Point mutations in a nanobody designed against a tetratricopeptide repeat protein

The target was a tetratricopeptide repeat protein from unclassified Gammaproteobacteria, or possibly one domain of it.

Target sequence: MAKAIHFYKIACDNKEYLACESIGYIYSEGFWLMQNHKKAIEYYKKACEYNKGRCEKLAWQYEKIDDFKNAIKAYEISCDAKNNNACLRLGIMYENGENIEQDINMAKKYYSLTCRYKGGITCDKLEMLNQQEIIK

Starting nanobody sequence: QVQLVESGGGLVQPGRSLRLSCAASGYTFSDDVMAWYRQAPGKQRELVASINPFGLTNYADSVKGRFTISRDNGKNTVYLQMNSLKPEDTAVYYCNVYGTGYWGQGTQVTVSS

This is the structural model for those sequences.
Amino acid sequence: MAKAIHFYKIACDNKEYLACESIGYIYSEGFWLMQNHKKAIEYYKKACEYNKGRCEKLAWQYEKIDDFKNAIKAYEISCDAKNNNACLRLGIMYENGENIEQDINMAKKYYSLTCRYKGGITCDKLEMLNQQEIIK
Amino acid sequence: QVQLVESGGGLVQPGRSLRLSCAASGYTFSDDVMAWYRQAPGKQRELVASINPFGLTNYADSVKGRFTISRDNGKNTVYLQMNSLKPEDTAVYYCNVYGTGYWGQGTQVTVSS
Repeated sequence: MAKAIHFYKIACDNKEYLACESIGYIYSEGFWLMQNHKKAIEYYKKACEYNKGRCEKLAWQYEKIDDFKNAIKAYEISCDAKNNNACLRLGIMYENGENIEQDINMAKKYYSLTCRYKGGITCDKLEMLNQQEIIK
Repeated sequence: QVQLVESGGGLVQPGRSLRLSCAASGYTFSDDVMAWYRQAPGKQRELVASINPFGLTNYADSVKGRFTISRDNGKNTVYLQMNSLKPEDTAVYYCNVYGTGYWGQGTQVTVSS
């Protein structure tokens, strides 16, 4: 195990974002090392820096420690990098007020991005929110 | 849309084996940690096994030596081989893409005489 962790550290230092995420996972779940959310986030930040689409994984780590402000920032970076799951998650968080103040305009923003990229359920959600505004 | 579908559960006698499968559609998980969790009635969901993109595996102490997780990235599928099953392995088994909130619907495993 120590050899695998050593290899992942070297690969992470050489900007292999999957190796960074592998160390982050070990620290986050406490496998073979004492659980350490601060170190997990450190390594997920490196992965996010090296591949912006992977910032969704960093955002998830922030959610695990109830740091929703930083989770949203990381989701925004990932969404801007065309990670549709991150955009969808932001839309849902703002629509429902999940651990943040509800903001239908922000929800519509993120559903619009996801709808443009993938279509489907987020387009339906965007239409529903638009219809509610017109009626009011 | 992302879909994870578990299969291979069932009713078996103690000491027997089952092989669970989890096939993903709408998402390619080759770059992700994949995990199997289980939840028995009245208990919290617990990690059973995980496998990272490099093939490194991790197991709960209660299943070490009996269960084997594997992945076939070409089929976008993760497996759980469960040998020497015990009544305490009775649970709903779920597969999960770590860090995404993507879960399957679960497959029931019941180990009983």

All complexes were modeled, and all binding outcomes were predicted from those models rather than measured.

The first variant introduced T57M into the starting nanobody, which served as the template, and our model suggested that it did not affect recognition of the target. Threonine and methionine at this CDR2 position both only grazed target Trp32, so the longer side chain seemed to find little to engage. The mutation was not kept.

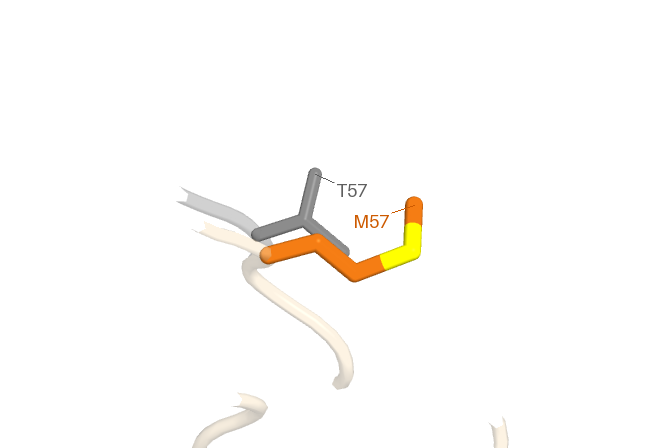
T57M is shown with no target residue near enough to draw; in the close-ups, the old side chain is gray, the new one orange and target residues blue. Dashes in these pictures mark polar contacts in a single prediction; the text follows the consensus of the predictions, so the two can differ.

G101S, in CDR3, was predicted to make no difference to binding. Glycine had brushed target Trp60, whereas serine brushed target Asn85. One marginal contact replaced another, and the template was unchanged.

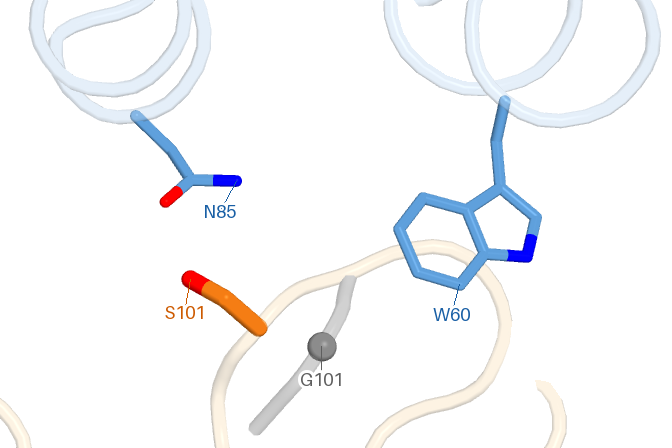
G101S is shown with target Trp60 and Asn85.

With Y98L, in CDR3, predicted affinity fell far below that of the template. Binder Tyr98 had rested against target Tyr25 and Glu29 and hydrogen-bonded to target Ser28, Glu29, Gln61 and Lys64. Leucine retained only the Tyr25 contact and a backbone hydrogen bond to target Lys57. Elsewhere, binder Leu47, Phe54 and Asn58 lost their packing against target Phe31, Ala19 and Trp32, respectively. A shorter, nonpolar side chain apparently could not satisfy this polar site, and the wider interface may have loosened as a result. Tyrosine was retained.

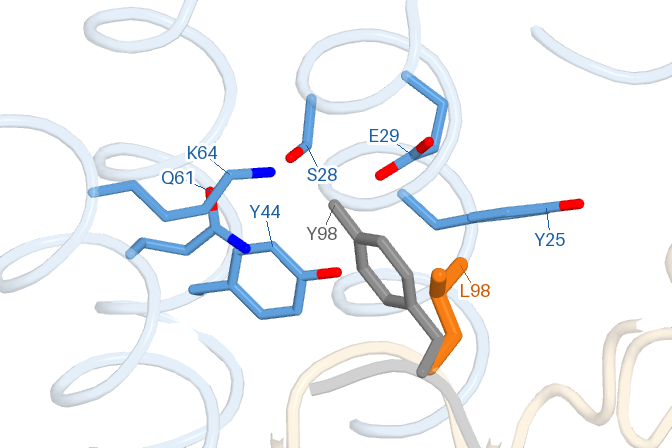
Y98L is shown with target Tyr25, Ser28, Glu29, Tyr44, Gln61 and Lys64.

The binder was next changed by Y98F, and the predicted result was impaired binding, though less severely than with leucine. Phenylalanine preserved the packing against target Tyr25 and Glu29 and the backbone bond to target Lys57. The side-chain hydrogen bonds disappeared, as did the contact of binder Asn58 with target Trp32. Since this mutation removed only the hydroxyl, the comparison with leucine suggested that both ring and hydroxyl contributed. The variant was discarded.

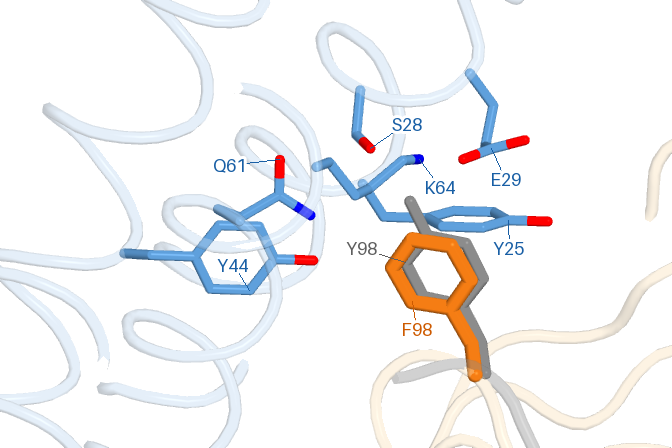
Y98F is shown with target Tyr25, Ser28, Glu29, Tyr44, Gln61 and Lys64.

Our model suggested that N58Q, in CDR2, left recognition of the target unaffected. Glutamine lay against target Phe31 and Trp32 just as asparagine had. Lengthening a polar amide seemed to offer these aromatic residues nothing new, and the template kept Asn58.

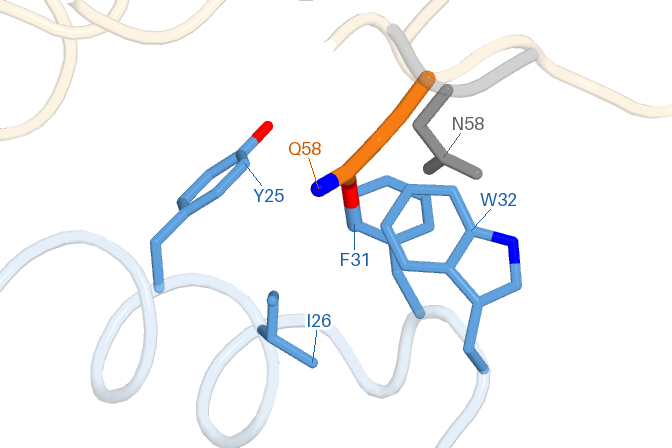
N58Q is shown with target Tyr25, Ile26, Phe31 and Trp32.

N58Y was predicted to improve binding. The partners were still target Phe31 and Trp32, so the gain likely lay in the quality of the packing. A broad aromatic ring can cover more of such a hydrophobic loop than either amide. This variant became the template.

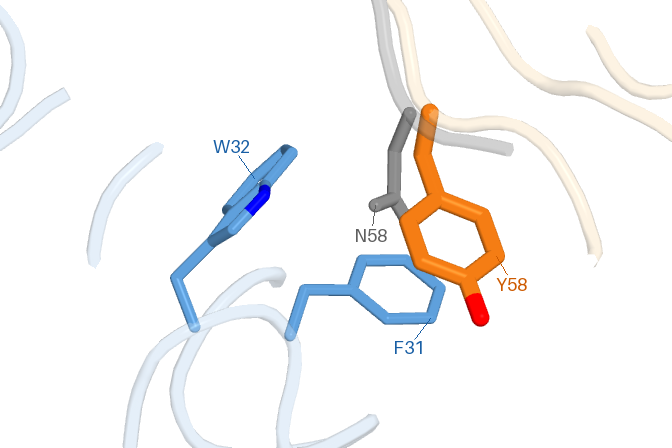
N58Y is shown with target Phe31 and Trp32.

With G101D, the predicted affinity of the new template was retained. Binder Gly101 had no persistent target contact in that template, while aspartate packed against target Trp60 and formed a salt bridge with target Arg89. The cost of stripping water from the charged groups may have offset these interactions. The mutation was not carried forward.

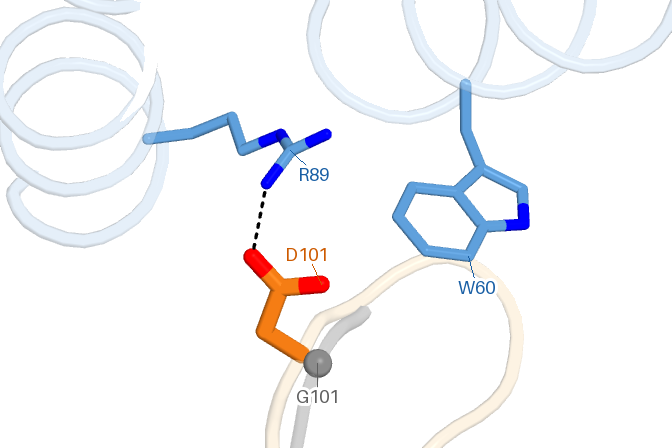
G101D is shown with target Trp60 and Arg89.

Changing CDR2 by F54L had no net effect on modeled binding. Binder Phe54 had covered target Tyr8, Leu18 and Ala19. Leucine reached Tyr8 and Leu18 but not Ala19, and the hydrogen bond from binder Asn52 to target Tyr8 was also lost. A smaller hydrophobic residue therefore appeared sufficient for this helical patch, although the template kept phenylalanine.

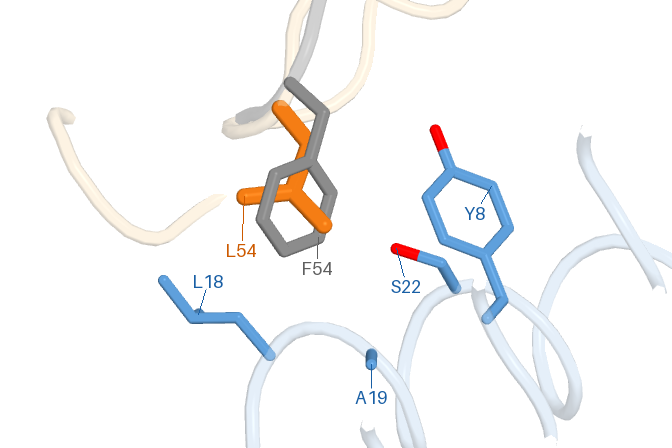
F54L is shown with target Tyr8, Leu18, Ala19 and Ser22.

Our model suggested that G99E, in CDR3, hindered recognition of the target. Glycine had made only glancing contact with target Glu56, Lys57 and Trp60. Glutamate packed against Lys57 and Trp60, made a backbone hydrogen bond to Trp60, hydrogen-bonded to target Gln61 and formed a salt bridge with target Lys64. Binder Thr100 also gained a backbone hydrogen bond to target Asn85. However, binder Tyr98 lost its bond to Gln61. The added contacts may have come at the expense of a better arrangement around that tyrosine, and the variant was set aside.

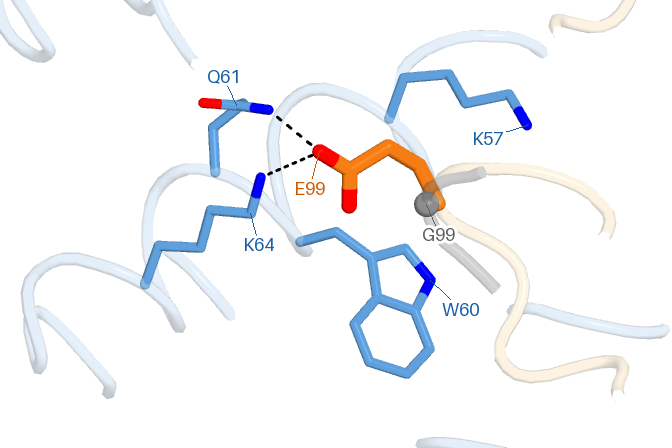
G99E is shown with target Lys57, Trp60, Gln61 and Lys64.

V33I, in CDR1, was predicted to make no difference to binding. Both branched, hydrophobic side chains sat against target Tyr25, and the extra carbon found no new partner. Valine stayed in the template.

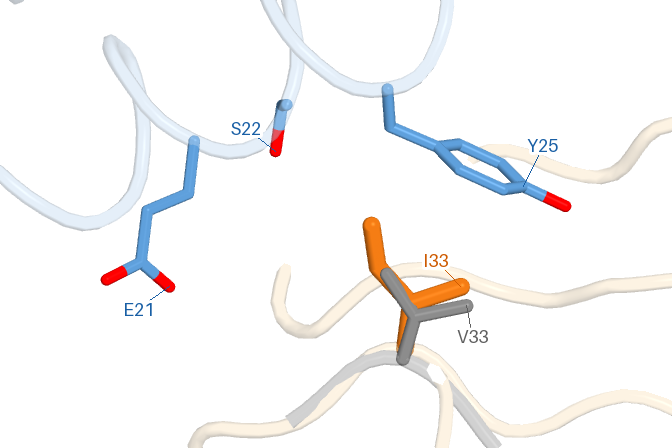
V33I is shown with target Glu21, Ser22 and Tyr25.

With Y27E, also in CDR1, predicted affinity remained at about the template's level. Tyrosine had only skimmed target Lys57, and glutamate only skimmed target Asn85. The position seemed too peripheral for even a new charge to matter, and the mutation was not adopted.

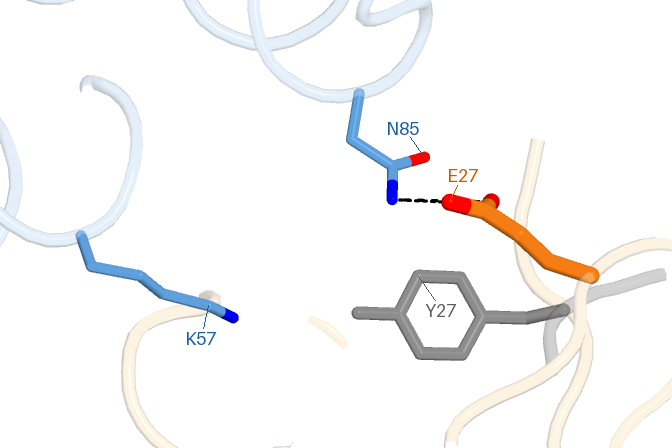
Y27E is shown with target Lys57 and Asn85.

The binder was then changed by G99K, and predicted binding was impaired. Where glycine had hardly met the target, lysine packed against target Tyr44, Lys57, Trp60 and Gln61, hydrogen-bonded to target Ser28 and Gln61, and made a backbone bond to Trp60. Its positive charge lay near target Lys64, but repulsion could not account for the setback with glutamate as well. Both mutations cost binder Tyr98 its bond to Gln61, which suggested that a long side chain of either charge intruded on the tyrosine's site. Glycine was kept.

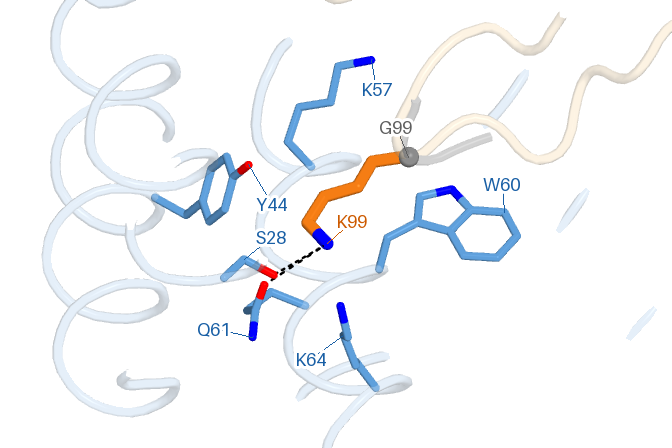
G99K is shown with target Ser28, Tyr44, Lys57, Trp60, Gln61 and Lys64.

Our model suggested that F54D greatly hindered recognition of the target. Aspartate hydrogen-bonded to target Tyr8 but gave up the packing that phenylalanine had made with target Tyr8, Leu18 and Ala19. Given that leucine had been tolerated, this patch appeared to need hydrophobic cover, which a small charged group could not provide. The template was unchanged.

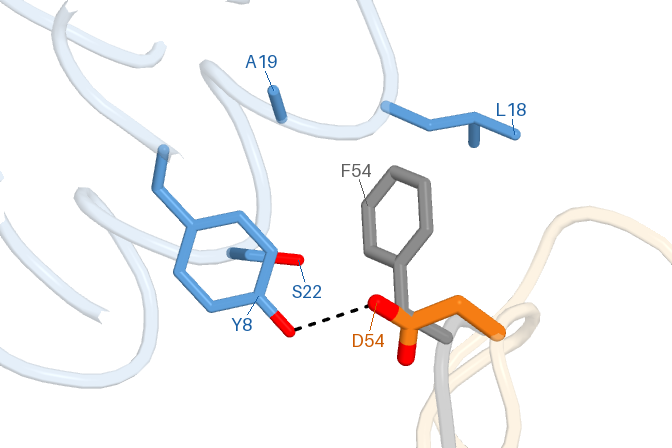
F54D is shown with target Tyr8, Leu18, Ala19 and Ser22.

M34V, in CDR1, was predicted to improve binding. Neither methionine nor valine had a lasting contact with the target, so the contacts did not explain the gain. This position usually faces the core of a nanobody, and an indirect effect on loop shape was possible but untested. The variant, which also carried N58Y, became the template.

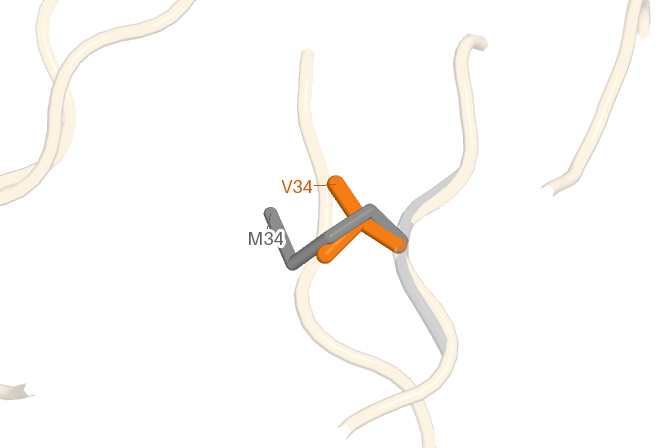
M34V is shown with no target residue near enough to draw.

With N52L, in CDR2, predicted affinity was diminished relative to this template. Asparagine had hydrogen-bonded to target Tyr8 and Ser22, whereas leucine packed against target Ser22, Tyr25 and Ile26. Binder Pro53 gained a backbone hydrogen bond to target Tyr8, and binder Leu56 gained contact with target Ala4. These additions apparently did not compensate for placing a nonpolar group where the target's hydroxyls had had a polar partner. Asparagine was retained.

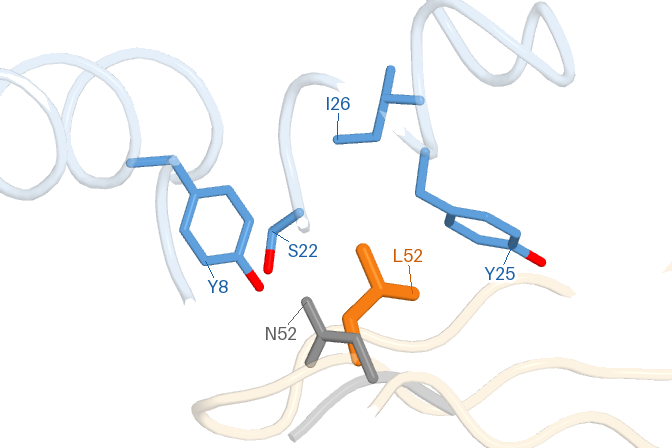
N52L is shown with target Tyr8, Ser22, Tyr25 and Ile26.

V33I was introduced again, now beside binder Val34, and had no net effect on predicted binding. Isoleucine preserved the contact with target Tyr25, while binder Pro53 lost its packing against target Leu18 at no evident cost. The template kept Val33.

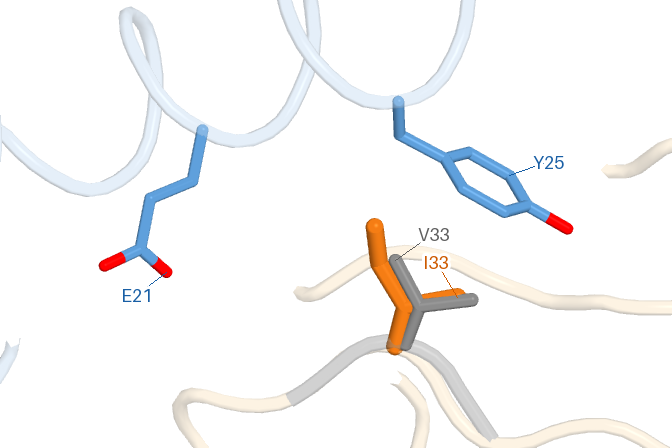
V33I is shown with target Glu21 and Tyr25.

Our model suggested that the reversion Y58N hindered recognition of the target. Asparagine still touched target Phe31 and Trp32, but presumably covered them less well than tyrosine. The advantage of the ring thus persisted alongside M34V, and binder Tyr58 was kept.

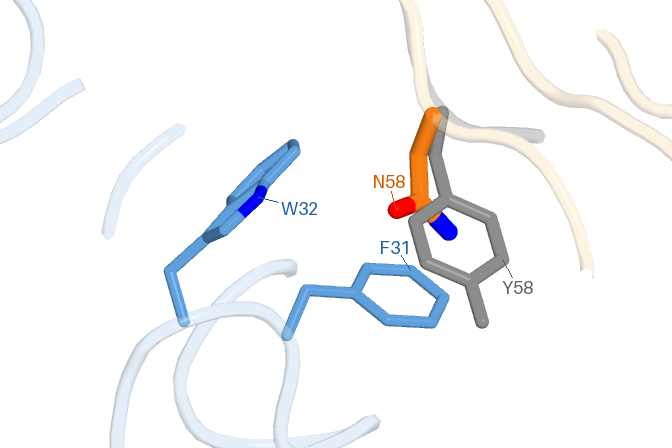
Y58N is shown with target Phe31 and Trp32.

The best design overall was M34V+N58Y. It was predicted to bind far better than the starting nanobody, and its interface was modeled with confidence.

Final nanobody sequence: QVQLVESGGGLVQPGRSLRLSCAASGYTFSDDVVAWYRQAPGKQRELVASINPFGLTYYADSVKGRFTISRDNGKNTVYLQMNSLKPEDTAVYYCNVYGTGYWGQGTQVTVSS

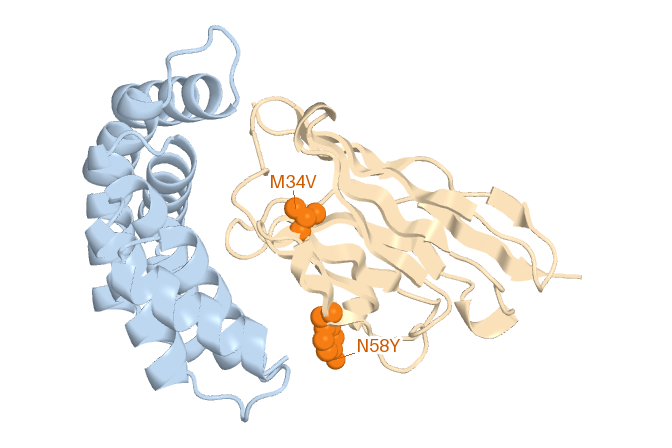
The final complex is shown with the target in pale blue, the binder in pale orange and the side chains of M34V+N58Y as orange spheres.

Taken together, the predictions favored an interface carried by binder positions 98, 54, 58 and 52. At 98 they favored tyrosine, with its ring against target Tyr25 and its hydroxyl among target Ser28, Glu29, Gln61 and Lys64. At 54 they favored a hydrophobic residue, phenylalanine or leucine, over target Tyr8 and Leu18. At 58 they preferred the aromatic tyrosine to an amide against target Phe31 and Trp32, and at 52 they preferred asparagine, which could hydrogen-bond to target Tyr8 and Ser22. Glycine was favored at binder position 99 and valine at 34, although neither made substantial contact, while the mutations tried at 27, 33, 57 and 101 changed little.

The predictions argued against removing the hydroxyl or ring of binder Tyr98, putting aspartate at 54, replacing Asn52 with a nonpolar leucine, or placing a long charged side chain at 99. Additional contacts did not by themselves improve predicted binding, particularly when they displaced existing hydrogen bonds.